# Editing an antibody Fv against SUMO3

The starting design is an antibody Fv with no reliably predicted position on its target, small ubiquitin-related modifier 3 (SUMO3). Every structure here is computed, and each effect reflects how a structure prediction model rates the interface, with nothing measured.

Target: MSEEKPKEGVKTENDHINLKVAGQDGSVVQFKIKRHTPLSKLMKAYCERQGLSMRQIRFRFDGQPINETDTPAQLEMEDEDTIDVFQQQTGGVPESSLAGHSF

Starting design: VH: EVQLLESGGGLVQPGGSLRLSCAASGFTVSDYTISWVRQAPGKGLEWVSSIGDGWGNTYYADSVKGRFTISRDNSKNTLYLQMNSLRAEDTAVYYCARLYPNDVDDDNFDAVWGQGTTVTVSS VL: QAVLTQPASLSASPGASASLTCTLRSGFNVGIFYIYWYQQKPGSPPQYLLRYLSDSDKQQGSGVPSRFSGSKDASANAGILLISGLQSEDEADYYCMIEYNNRAVFGGGTKLTVL

Modelled complex:
Amino acid sequence: MSEEKPKEGVKTENDHINLKVAGQDGSVVQFKIKRHTPLSKLMKAYCERQGLSMRQIRFRFDGQPINETDTPAQLEMEDEDTIDVFQQQTGGVPESSLAGHSF
Amino acid sequence: EVQLLESGGGLVQPGGSLRLSCAASGFTVSDYTISWVRQAPGKGLEWVSSIGDGWGNTYYADSVKGRFTISRDNSKNTLYLQMNSLRAEDTAVYYCARLYPNDVDDDNFDAVWGQGTTVTVSS
Amino acid sequence: QAVLTQPASLSASPGASASLTCTLRSGFNVGIFYIYWYQQKPGSPPQYLLRYLSDSDKQQGSGVPSRFSGSKDASANAGILLISGLQSEDEADYYCMIEYNNRAVFGGGTKLTVL
Repeated sequence: MSEEKPKEGVKTENDHINLKVAGQDGSVVQFKIKRHTPLSKLMKAYCERQGLSMRQIRFRFDGQPINETDTPAQLEMEDEDTIDVFQQQTGGVPESSLAGHSF
Repeated sequence: EVQLLESGGGLVQPGGSLRLSCAASGFTVSDYTISWVRQAPGKGLEWVSSIGDGWGNTYYADSVKGRFTISRDNSKNTLYLQMNSLRAEDTAVYYCARLYPNDVDDDNFDAVWGQGTTVTVSS
Repeated sequence: QAVLTQPASLSASPGASASLTCTLRSGFNVGIFYIYWYQQKPGSPPQYLLRYLSDSDKQQGSGVPSRFSGSKDASANAGILLISGLQSEDEADYYCMIEYNNRAVFGGGTKLTVL
């Protein structure tokens, strides 16, 4: 026995949930994330894969902004729940070809 | 058992065309970003192109834009790289690779590289 | 200028440690990137070793010995691959990589010689 044993008792290695990230263009990208991982990690991964800046978009769950330290557990997210992505009206700094610049 | 297997390499003249195939087994290609990476003789690794998971957005290195096209056939679990207007500097071993997880917390992630297929562009 | 810079070669004795660096160009902050490491032996495809973001967010490839480990030197803006207890089979080329703007960005590679 066994593969993984979650801290919460009888759950298997499925302490991960699948979350959908839905863009305004109708795109949906799916990520697996542990229930106690900060959602900022998922939001950064989304931006990297989509070629977007965190400054250009906002993430919401059930109509509420997702804070940097929020976790799926804290927001009571369930498997296959959807995070919505919205374009932010920008007057901001032009996107650099380099990551890690102070913006 | 997770595997990627490239095919379609060969000798071709400058200006010619070639199509590479990358057959996947043990996982679904549309669940991951899959990349083509090449290595010229005696040189390092150079990213060429990627096709993203889900929607399948495509991305290209500047050196191949307009000449190469990446595509995916989900029914065959296979990717392709169509290479047109080939040049001598395209001579390389071409690898198909799964380089990143689709899971931000994947404790069991392993990258998958194919064995490579050799493309030689020479007159 | 290259995004990732690695020294071209490094030599170390069996049983010693080797520290391979992957320096990010000015304008990139090593602290926000997973640094992926690959080993390549002659005539073979690269093989995944590990990725490192932080001590609390890192992952070892399947079957990769614990003597391979990742770290970062923030003052040098560099990722580091440490290989302890060097063995002759560790002689290989080592590449670092980051995912940036939907691209895989590789370093130039370091040839490690074990003498």

Residues are numbered sequentially along each chain, not by an antibody scheme. Binder residues are marked heavy or light, and all others belong to the target. Each variant is made from the running best and compared with it.

## Heavy V104->I

This edit enlarges a CDR-H3 valine whose partners are unknown in the unsettled starting complex. The variant scores below the start and is dropped. Its placement is also uncertain, so contacts cannot explain why.

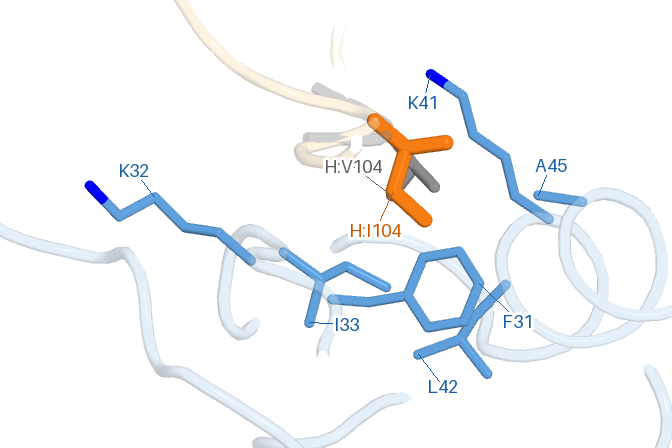
Heavy V104->I, with the old side chain gray, the new one orange, and target F31, K32, I33, K41, L42 and A45 blue. Dashes in these pictures mark polar contacts in a single prediction; only those that persist from model to model count as bonds in the text.

## Heavy N102->Q and heavy D103->W

Two CDR-H3 residues, neither with dependable contacts, become a longer amide and a bulky aromatic. The pair is predicted to bind worse, and the start stays. No clear pose emerges, and the two effects cannot be separated.

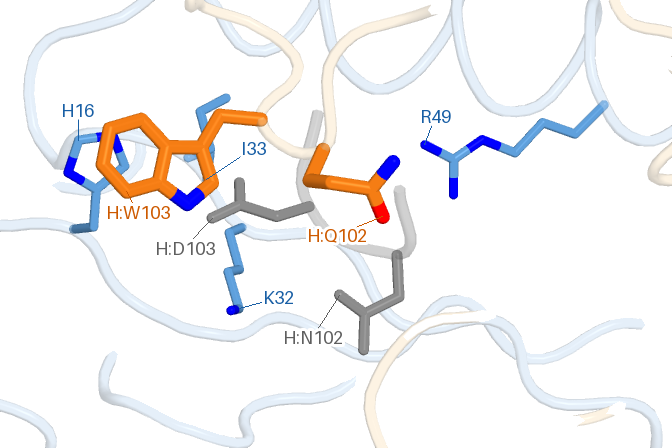
Heavy N102->Q and heavy D103->W, with target H16, K32, I33 and R49.

## Heavy Y59->N

A CDR-H2 tyrosine, its partners likewise undefined, becomes a small amide. The variant scores about level with the start and is not kept. The asparagine makes no consistent contact with the target, which may be why it matters little.

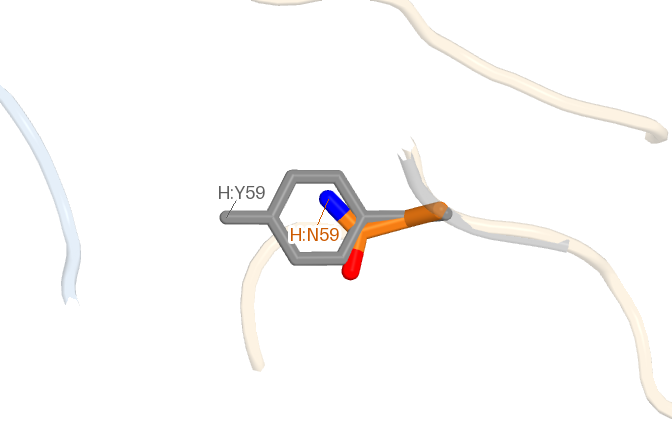
Heavy Y59->N, with the old binder overlaid on the new pose and no target residue near enough to draw.

## Heavy P101->W and light N102->Q

A CDR-H3 proline becomes tryptophan while a CDR-L3 asparagine lengthens. Neither original residue can be placed against the target. The calculation disfavors the pair, leaving the start in place. The complex remains too uncertain to suggest a cause.

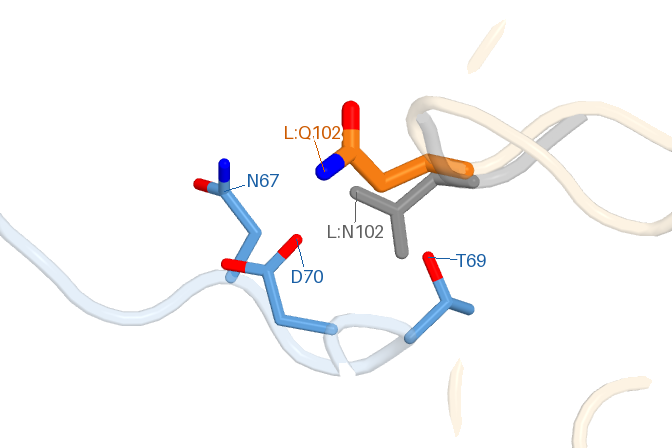
Light N102->Q, with the old binder overlaid on the new pose beside target N67, T69 and D70.

## Heavy W55->E

A large CDR-H2 aromatic with no established partners gives way to an acid. The variant is predicted to bind better and becomes the running best. Heavy E55 only grazes V28, which hardly explains the gain. Glutamate may suit a mostly exposed position better than a bulky ring does.

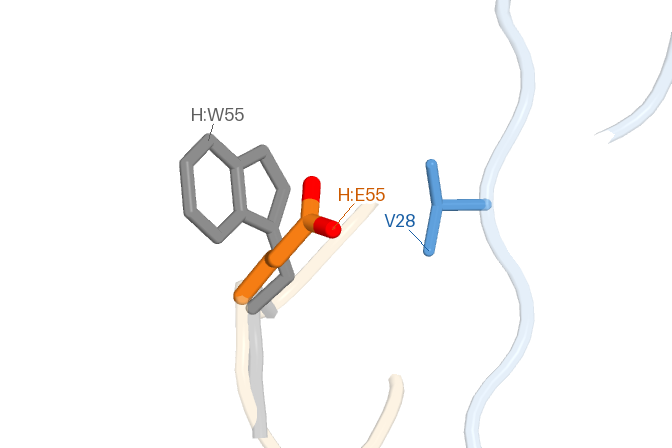
Heavy W55->E, with the old binder overlaid on the new pose beside target V28.

## Light Y100->V and light N101->E

In CDR-L3, light Y100 rests against target A99 and G100 and hydrogen-bonds to the backbone of target H101. Light N101 brushes the stretch from E48 to G51. With both replaced, the modelled interaction gets far weaker, and the edits are discarded.

The Fv no longer has a dependable pose. Valine lacks tyrosine's ring and hydroxyl, and the new acid may be repelled by E48, but this variant cannot apportion the loss.

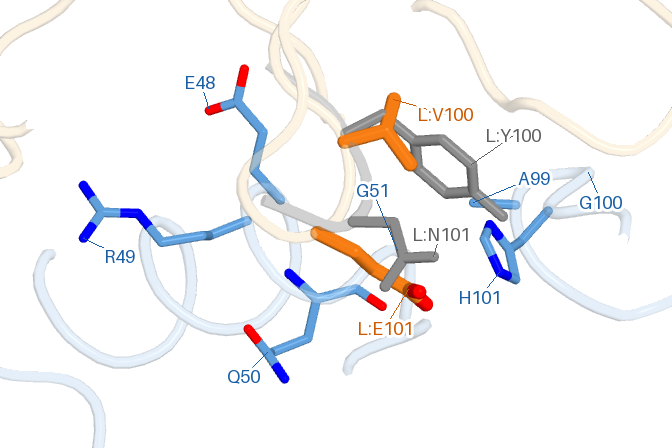
Light Y100->V and light N101->E, overlaid on the earlier pose with target E48 to G51 and A99 to H101.

## Light Y100->K

The same tyrosine, lying against target A99 to H101, now changes alone. The variant scores far below the running best and is set aside. Again the placement becomes uncertain. Both replacements remove a broad aromatic surface, which suggests that the tyrosine helps seat the Fv against the target's C-terminal tail.

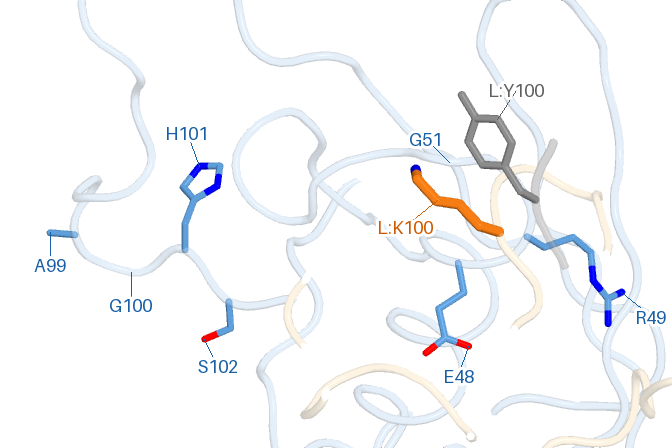
Light Y100->K, with target E48, R49, G51 and A99 to S102.

## Light E99->L

Light E99 in CDR-L3 lies against R49 and forms a salt bridge with it. Replacing it with leucine is computed to be favorable, and the edit is carried forward.

Leucine gives up the bridge but contacts both E48 and R49. Elsewhere, heavy N57 gains a hydrogen bond to the V28 backbone, heavy Y100 meets R49, and heavy V104 meets F31. Charged side chains have hydrocarbon stems, and leucine probably covers these without the cost of burying an acid near E48.

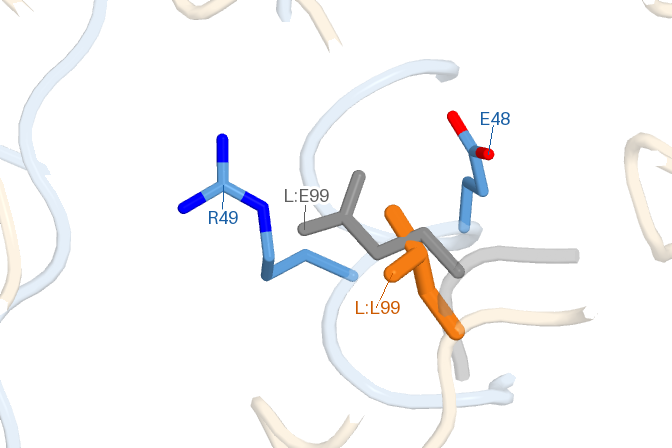
Light E99->L, with target E48 and R49.

## Light L99->N

The leucine against E48 and R49 becomes a polar residue of similar size. This variant is predicted to bind worse, so leucine stays.

Asparagine touches the same two residues, but the pose shifts. The heavy N57 hydrogen bond disappears, as does the packing of heavy Y100 on R49 and light F33 on G51. Since leucine outscores both glutamate and asparagine, the position seems to prefer a nonpolar surface, beyond the mere absence of charge.

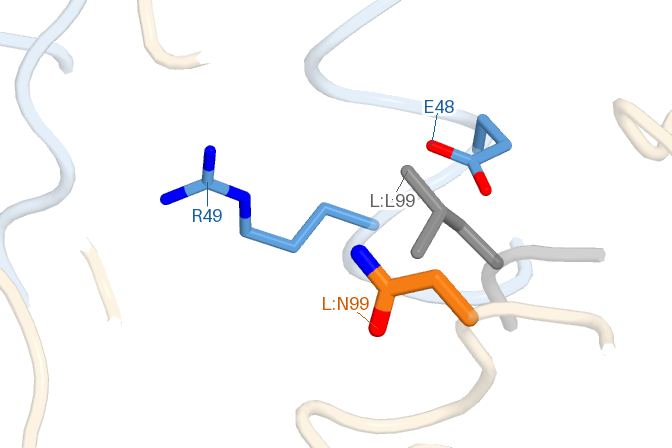
Light L99->N, with target E48 and R49.

## Heavy V104->L

Heavy V104 nestles among F31, I33, K41 and L42, while its backbone hydrogen-bonds to K41 and the K32 backbone. With leucine, the modelled interaction gets weaker, and valine is retained.

Leucine keeps those bonds but trades I33 for A45. The backbones of heavy P101 and light Y34 gain hydrogen bonds to R49 and E48, respectively. However, light Y36 loses its packing and hydrogen bond with E48, and light F33 leaves G51. Isoleucine also scores lower, though in an uncertain pose, so this pocket between strand and helix may fit valine better than anything larger.

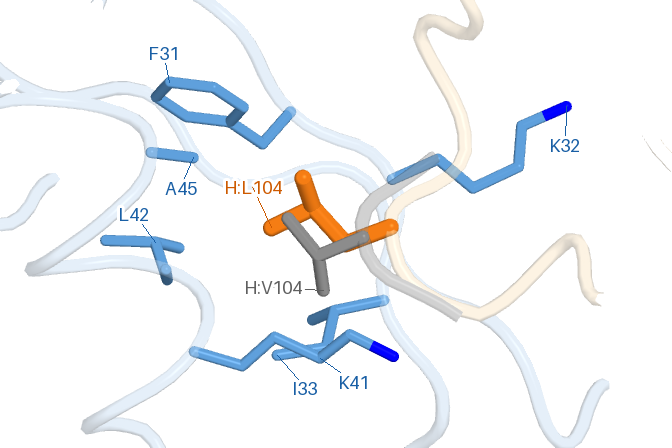
Heavy V104->L, with target F31, K32, I33, K41, L42 and A45.

## Light Y34->G

Light Y34 in CDR-L1 leans on E48, and glycine removes its side chain entirely. The calculation favors the edit, which joins the running best.

Glycine scarcely reaches E48, and light Y36 and light L99 also stop packing there. Instead, light R51 in the framework forms a salt bridge with E48, and heavy D53 settles against Q30. Removing the ring plausibly lets the target's acid reach a positive partner.

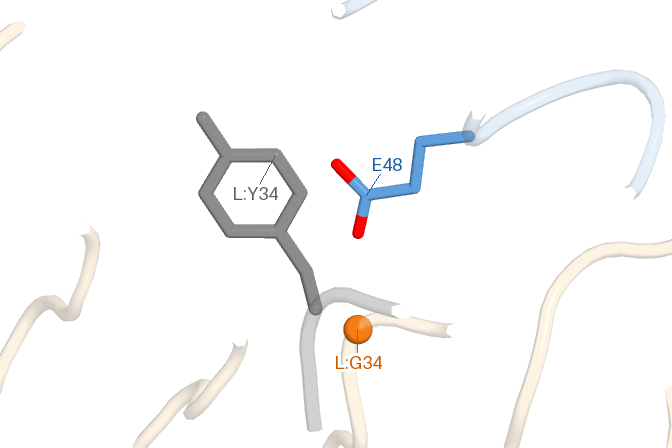
Light Y34->G, with target E48.

## Heavy N57->L and heavy N102->W

Heavy N57 hydrogen-bonds to the V28 backbone, and heavy N102 pairs backbone to backbone with K32. Making both hydrophobic is computed to be unfavorable, and neither edit is kept.

Leucine packs against V28 without the hydrogen bond, while tryptophan keeps the backbone pairing and adds packing on K32. Heavy D103 loses its hydrogen bond to H16, and heavy D105 its salt bridge with K41. The added packing apparently fails to repay these polar losses.

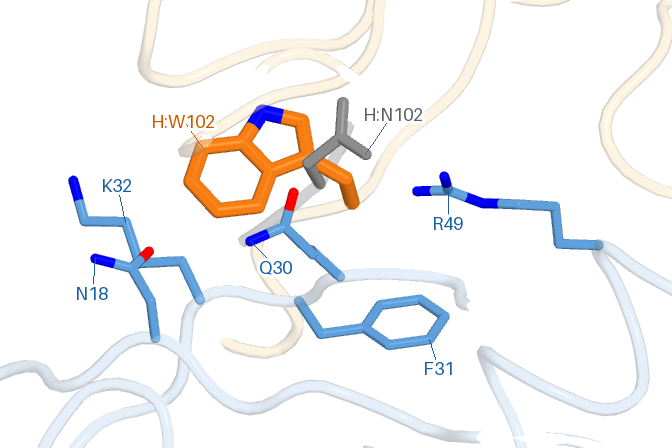
Heavy N102->W, with target N18, Q30, F31, K32 and R49.

## Heavy D31->A and heavy N102->W

Heavy D31 in CDR-H1 touches K32 and forms a salt bridge with it, while heavy N102 bonds to that lysine's backbone. The variant scores below the running best and is dropped.

Alanine loses the bridge and contacts G9. Tryptophan keeps the backbone bond and spreads over N18, F31 and K32, but heavy D103 again loses H16. The shared tryptophan may disturb CDR-H3 in both variants, although it is never tested alone.

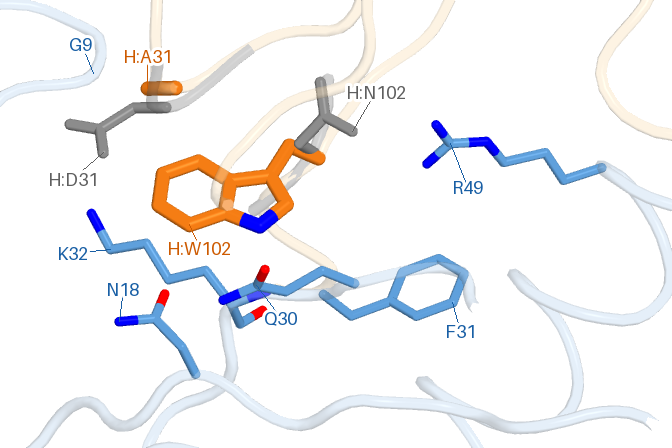
Heavy D31->A and heavy N102->W, with target G9, N18, Q30, F31, K32 and R49.

## Heavy T33->D and heavy D53->A

Heavy T33 in CDR-H1 just reaches R49, and heavy D53 in CDR-H2 lies against Q30. Together, the edits are predicted to bind better and are carried forward.

Heavy D33 forms a salt bridge with R49, and heavy A53 keeps the Q30 contact. The pose shifts, adding a backbone hydrogen bond between light N101 and R49, while heavy D31 stops packing on K32 and heavy D103 loses its bond to H16. The new bridge is a plausible source of the gain, but neither edit is isolated. The H16 bond appears dispensable here.

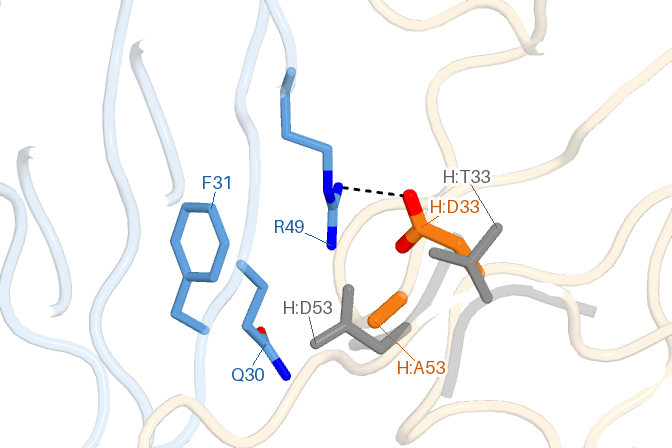
Heavy T33->D and heavy D53->A, with target Q30, F31 and R49.

## The resulting design

The overall best combines heavy T33->D, D53->A and W55->E with light Y34->G and E99->L. It scores far above the start and has a confidently predicted interface.

Final design: VH: EVQLLESGGGLVQPGGSLRLSCAASGFTVSDYDISWVRQAPGKGLEWVSSIGAGEGNTYYADSVKGRFTISRDNSKNTLYLQMNSLRAEDTAVYYCARLYPNDVDDDNFDAVWGQGTTVTVSS VL: QAVLTQPASLSASPGASASLTCTLRSGFNVGIFGIYWYQQKPGSPPQYLLRYLSDSDKQQGSGVPSRFSGSKDASANAGILLISGLQSEDEADYYCMILYNNRAVFGGGTKLTVL

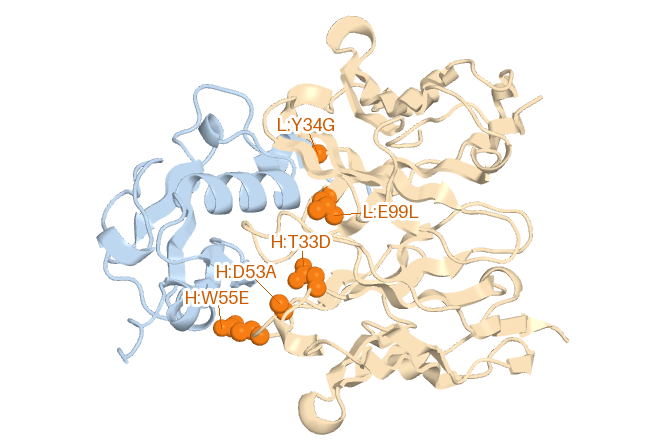
The final complex, with the target pale blue, the binder pale orange, and side chains that differ from the start as orange spheres.

## What SUMO3 wants from a binder

Along the target's strand, the predictions favor backbone pairing between K32 and heavy N102 and V104. They prefer a compact valine at heavy 104, tucked among F31, I33, K41 and L42. Acids meet nearby lysines, with heavy D105 bridging to K41 and heavy E55 now bridging to K20.

On the helix, R49 is the hub. The favored design offers it an acid at heavy 33 (tested together with a small alanine at heavy 53), packing from light L99 and heavy Y100, and backbone hydrogen bonds from heavy P101 and light N101 and N102. Glycine at light 34 seems to leave room for light R51 to pair with E48. The predictions also favor keeping the aromatic light Y100, which in the final pose joins light F28 against target F103.

The calculation most strongly disfavors the variants that replace light Y100. It also argues against larger side chains at heavy 104, polar ones at light 99 and, less certainly because they come only in paired edits, tryptophans at heavy 101 to 103.